Tuning a minibinder against a STAS-like domain protein

The target, a STAS-like domain-containing protein from Pasteurella multocida: MKRKQMTNEIKIYVKDFSDDPFGRDDNDGPFNGDKFRREYLSDAFKKFDKIIVDFDGLQAFPGTSFIGSAFVGLMTIDKIPYQTILSKLEVLPKDSVYPETVKIILNTQRHLTIGRL

The starting design, a 72-residue minibinder: EEEEEEEELEKIERIFREMRRLKRQFRRKILKAIREGKSPKQFKRIMDDFRGQLPIFLFRLRRLIRRLFRRQ

The target's site includes a loop bearing Asp20, Phe22 and Asp28, a stretch from Leu58 to Ser65, and a patch from Asp95 to Ile104. The binder initially meets it mainly through its second helix. All structures here, and all gains, losses and ties, are computed estimates rather than measurements.

Each mutant is built on and compared with the best design so far, called the reference. Substituted residues belong to the binder, and the partners they touch belong to the target.

1. What does Arg45Asn/Ile56Asn do? Arg45 lies against Phe22 and forms a salt bridge with Asp28, but sits near the target's like-charged Arg24. Ile56 touches Thr101 and Ile104. Result: the mutant is predicted to diminish binding, and its placement is uncertain. Two short polar side chains probably cover less of the target.

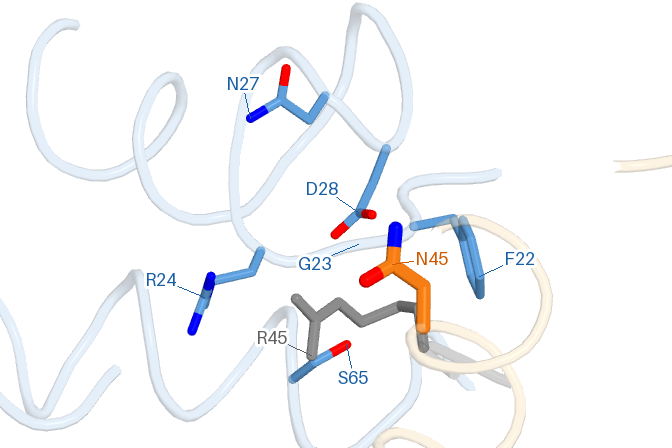
Arg45Asn laid onto the reference pose near Phe22, Arg24 and Asp28, with the old side chain gray, the new one orange and target residues blue. Dashes in these pictures mark polar contacts in a single prediction; a bond that most other predictions lack is treated as absent in the text.

2. How does Asp49Ser/Gly52Gln fare? Asp49 rests against Gly63 and hydrogen-bonds to the backbone of Thr64 and Ser65 and to the Ser65 side chain. Gly52 only grazes Thr64. Result: the pair is predicted to destabilize the complex, with no reliable pose. Serine may be too short for aspartate's bonds, or glutamine may crowd Thr64.

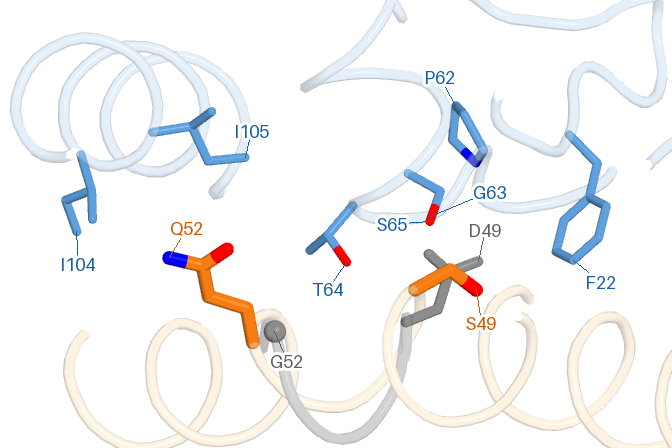
Asp49Ser and Gly52Gln near the target's Gly63, Thr64 and Ser65.

3. What about Asp49Leu/Phe59Met? This exchanges the hydrogen-bonding aspartate for a nonpolar residue of similar size and replaces the ring that touches Ile104. Result: the substitutions are predicted to diminish binding. The geometry is unresolved, but leucine's side chain cannot accept hydrogen bonds, a plausible cost beside Thr64 and Ser65. Met59 may contribute too.

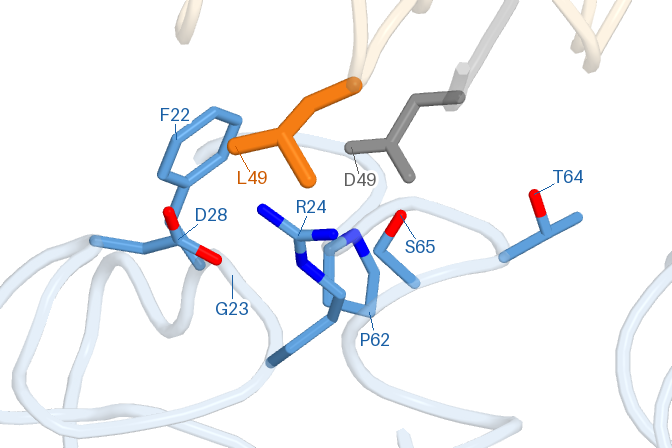
Asp49Leu with the target's Phe22, Thr64 and Ser65.

4. Does Gly52Ala/Arg63Gln matter? Gly52 brushes Thr64, while Arg63 forms a salt bridge with Glu100. Result: predicted binding is essentially unchanged, although the mutant cannot be placed with confidence, and the reference stays. The salt bridge may be dispensable, or alanine, which favors helices, may offset its loss.

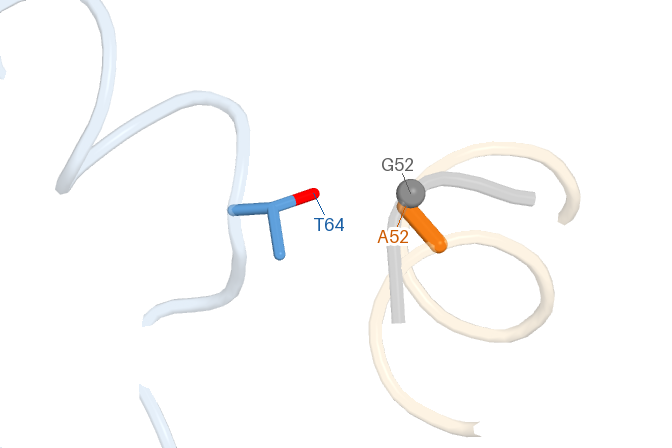
Gly52Ala beside the target's Thr64.

5. What happens with Arg45Lys/Asp49Asn? Both swaps are conservative, one at the salt bridge to Asp28 and one at the hydrogen bonds to Thr64 and Ser65. Result: the mutant is predicted to destabilize the complex and has no dependable pose. Asparagine trades a charged oxygen for a hydrogen-bond donor, which may suit backbone NH groups poorly. Lysine also offers less flat surface than arginine.

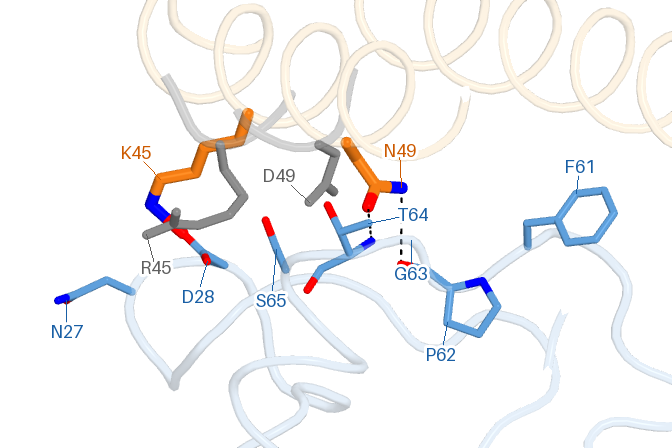
Asp49Asn and Arg45Lys near the target's Asp28, Thr64 and Ser65.

6. Where does Lys29Asn/Asp49Pro lead? Lys29, on the first helix, makes glancing contact with Phe22 and Phe61, and Asp49 bonds to Thr64 and Ser65. Result: this combination is predicted to diminish binding, with the docking left unclear. Proline is the likelier cause, since it lacks the carboxylate and tends to distort helices.

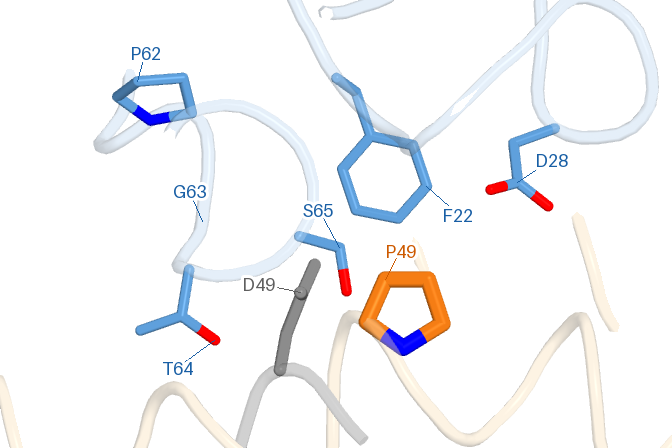
Asp49Pro near the target's Gly63, Thr64 and Ser65.

7. What comes of Arg21Gln/Gln53Thr? Arg21 has no lasting contact with the target, and Gln53 leans on Phe61. Result: the mutant is predicted to boost binding and becomes the reference. Thr53 keeps the Phe61 contact and adds a hydrogen bond to the Thr64 backbone, while Gln21 still has no consistent partner. Elsewhere, the binder's Gln25 reaches Phe61, Lys29 pairs with Asp20, and Asp49 touches Phe22. Threonine's methyl and hydroxyl seem to suit this half-nonpolar spot, though either substitution could be responsible.

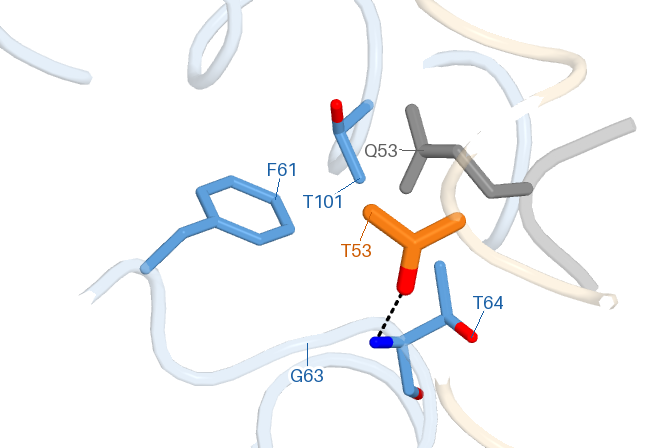
Gln53Thr with the target's Phe61, Gly63, Thr64 and Thr101.

8. How does Phe57Val/Arg63Asn compare? Phe57 sits against Val97, and Arg63 pairs with Glu100. Result: the changes are predicted to destabilize the complex, and no trustworthy pose emerges. Because mutant 4 gives up Arg63 without a net cost, suspicion falls on valine, which may be too short to reach Val97.

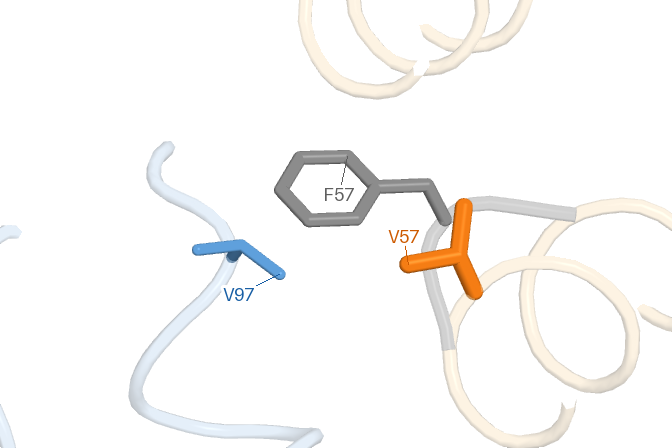
Phe57Val beside the target's Val97.

9. What is the effect of Asp49Glu/Phe57Leu? Asp49 now touches Phe22 and Gly63 besides bonding to Thr64 and Ser65, and Phe57 covers Val97. Result: the mutant is predicted to diminish binding sharply. Its arrangement is uncertain, but glutamate's extra carbon could push the carboxylate out of register, and branched leucine could fit poorly against Val97.

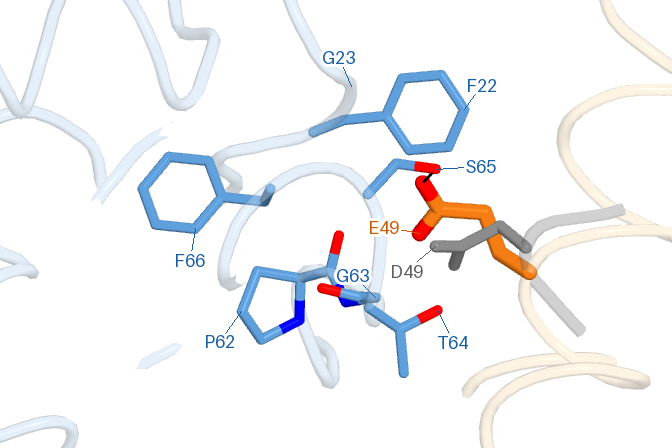
Asp49Glu among the target's Phe22, Gly63, Thr64 and Ser65.

10. What does Arg14Asn/Leu22Val do on the first helix? Arg14 skims Asp95, and Leu22 contacts Phe61. Result: the pair is predicted to diminish binding, without a well-defined pose. Both replacements are shorter and less favorable in a helix, so lost reach and a less stable fold are both possible explanations.

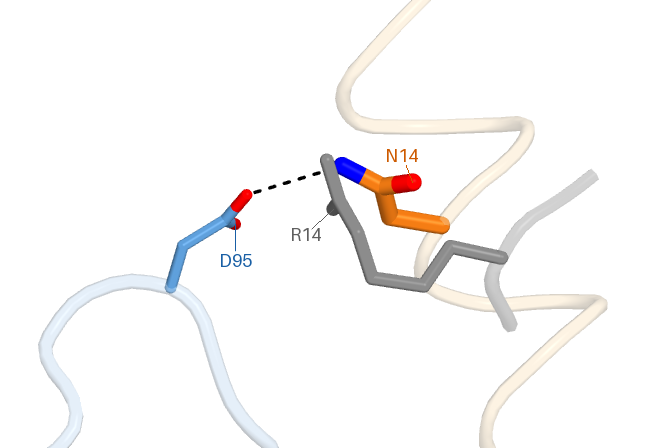
Arg14Asn beside the target's Asp95.

11. What about Ile46Thr/Arg60Ser? Ile46 is now only lightly in touch with Phe22. Arg60 lies along Val97 and Glu100, forming a salt bridge with the latter. Result: these substitutions are predicted to destabilize the complex. The pose is doubtful, but serine probably leaves bare the surface that arginine covers, and threonine offers Phe22 a more polar neighbor.

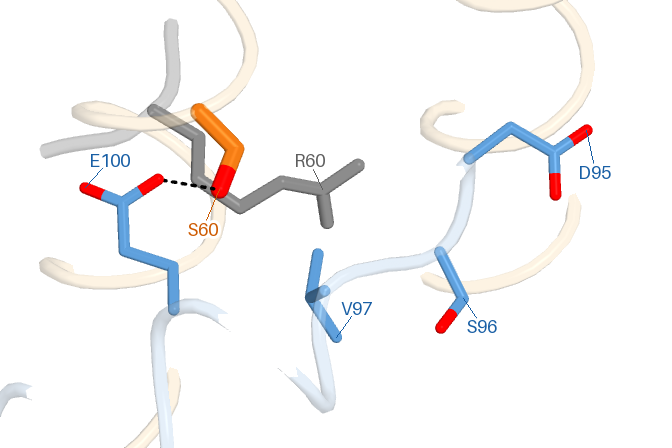
Arg60Ser near the target's Ser96, Val97 and Glu100.

12. How does Asp49Ala/Phe57Leu turn out? It removes the carboxylate that bonds to Thr64 and Ser65 and again replaces the ring at Val97. Result: the mutant is predicted to destabilize the complex severely and cannot be reliably positioned. Alanine cannot make those bonds. However, mutants 9 and 12 share Leu57 and fall further than the other Asp49 mutants, so leucine may account for part of the drop.

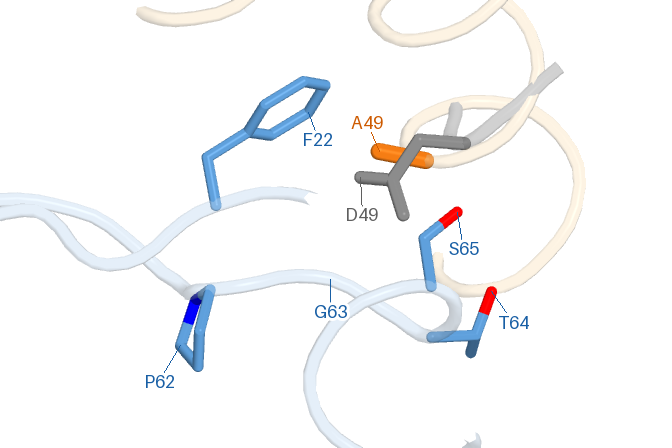
Asp49Ala laid onto the reference pose near the target's Gly63, Thr64 and Ser65.

13. What follows from Lys29Gln/Arg45Phe? Lys29 forms a salt bridge with Asp20. Arg45 touches Phe22, pairs with Asp28 and bonds to the Asn27 backbone, still close to the target's Arg24. Result: the mutant is predicted to boost binding and takes over as the reference. Phe45 nestles among Phe22, Gly23, Arg24, Asp28 and Ser65, and Gln29 also meets Phe22. The binder's Glu18 gains Ser96, and Gln21 gains Ala60 and a backbone hydrogen bond with Phe61, while Phe59 loses Ile104. Broader packing and relief of charge repulsion plausibly outweigh both lost salt bridges.

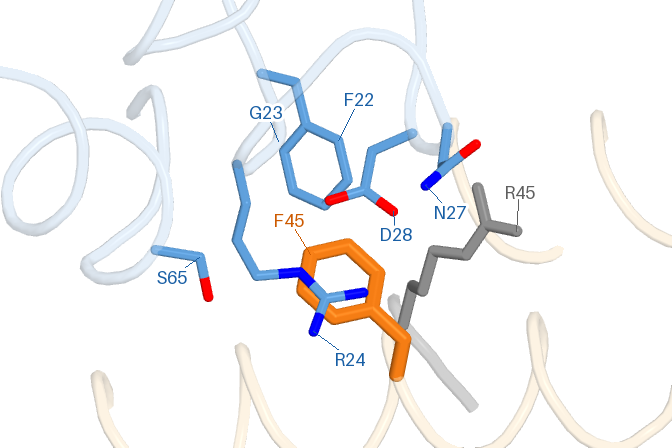
Arg45Phe with the target's Phe22, Gly23, Arg24, Asp28 and Ser65.

14. What does Gln25Met/Lys32Arg change? Gln25 contacts Phe22, Ala60 and Phe61, and hydrogen-bonds to Asp20 and the Phe61 backbone. Lys32 has no regular partner. Result: the pair is predicted to stabilize the complex and is carried forward. Met25 lies against both phenylalanines, and Arg32 forms a salt bridge with Asp20. New hydrogen bonds link the binder's Gln42 to Asp28, Asp49 to the Thr64 side chain, and Arg60 to the Ser96 backbone. The work seems better divided, with a nonpolar chain for the rings and a cation for the acid.

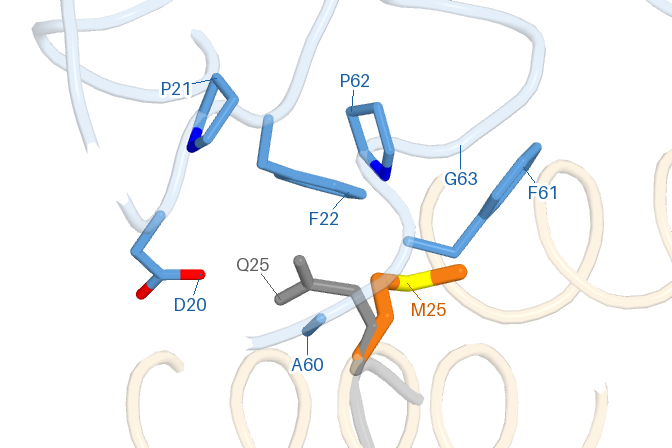
Gln25Met with the target's Asp20, Phe22, Ala60 and Phe61.

15. How does Ile46His/Arg60Ile perform? Ile46 rests on Phe22. Arg60 spans Val97 and Glu100, with a salt bridge to Glu100 and a hydrogen bond to the Ser96 backbone. Result: the mutant is predicted to diminish binding greatly, leaving no convincing pose. Isoleucine lacks arginine's reach and hydrogen-bond donors, and histidine may be too polar beside Phe22.

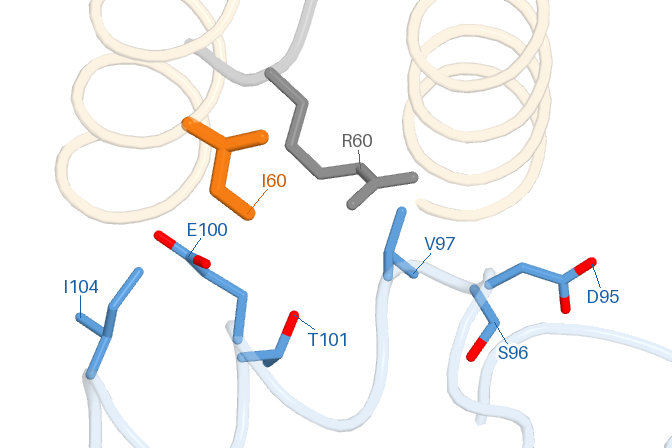
Arg60Ile near the target's Ser96, Val97 and Glu100.

16. What happens with Phe57Met/Arg60Tyr? Phe57 now touches both Phe61 and Val97, while Arg60 engages Ser96, Val97 and Glu100. Result: the substitutions are predicted to boost binding, giving a new reference. Met57 keeps both contacts, perhaps because it is longer and more flexible than valine or leucine. Tyr60 gives up the salt bridge but keeps the Ser96 backbone bond and lies across all three residues. The binder's Lys11, Ile15 and Gln21 gain contacts with Asp95, Val97 and Phe61, respectively. Position 60 seems to need reach and a donor more than charge, though neither substitution is tested alone.

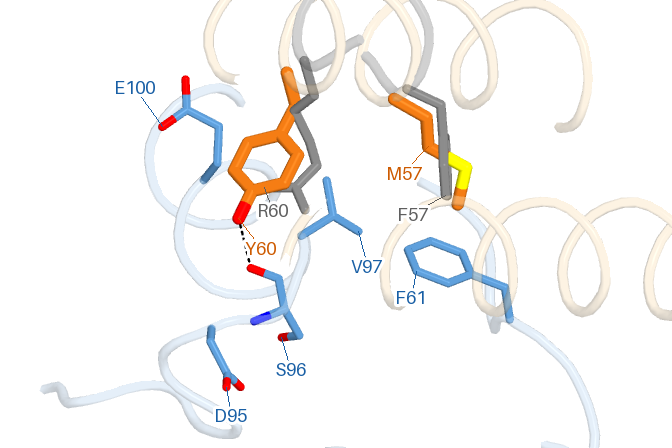
Phe57Met and Arg60Tyr with the target's Phe61, Ser96, Val97 and Glu100.

Mutant 16 is the best design overall. It carries Arg21Gln/Gln25Met/Lys29Gln/Lys32Arg/Arg45Phe/Gln53Thr/Phe57Met/Arg60Tyr and is predicted to bind far better than the starting design, through a confidently modelled interface involving both helices.

The final sequence: EEEEEEEELEKIERIFREMRQLKRMFRRQILRAIREGKSPKQFKFIMDDFRGTLPIMLFYLRRLIRRLFRRQ

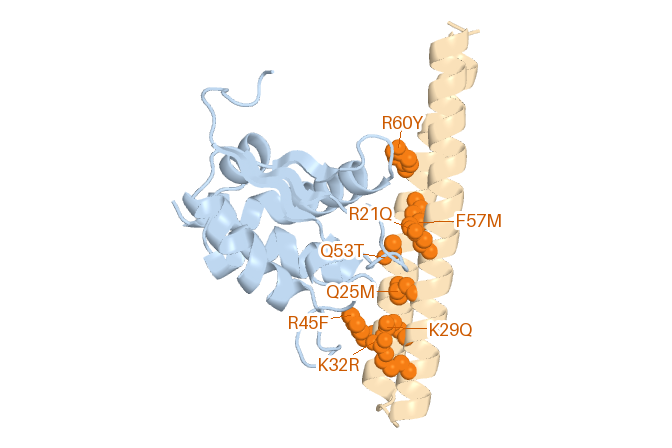
The final complex, with the target pale blue, the binder pale orange and side chains that differ from the start as orange spheres.

What does this target want from a binder? Substitutions always come in pairs here, so preferences at single positions are inferences. The predictions favor a polar center, with the binder's Asp49 and Thr53 hydrogen-bonding to the target's Thr64 and, for Asp49, Ser65. Around it they favor nonpolar cover for the target's Phe22 and Phe61, supplied by Leu22, Met25, Phe45, Ile46 and Met57.

At the target's Ser96 and Val97, the predictions favor a large hydrogen-bond donor such as tyrosine at binder position 60, with methionine or phenylalanine at 57. Near the edges, the binder's Arg28 and Arg32 pair with Asp20, Arg14 with Asp95, and Arg63 with Glu100, though that last bridge looks negotiable.

The changes to avoid are those found in mutants with weaker predicted binding: any tested replacement of Asp49, even asparagine or glutamate; valine or leucine at 57; serine or isoleucine at 60; asparagine or lysine at 45; and polar residues at 46 or 56. A salt bridge can apparently be traded away when the replacement covers more of the target.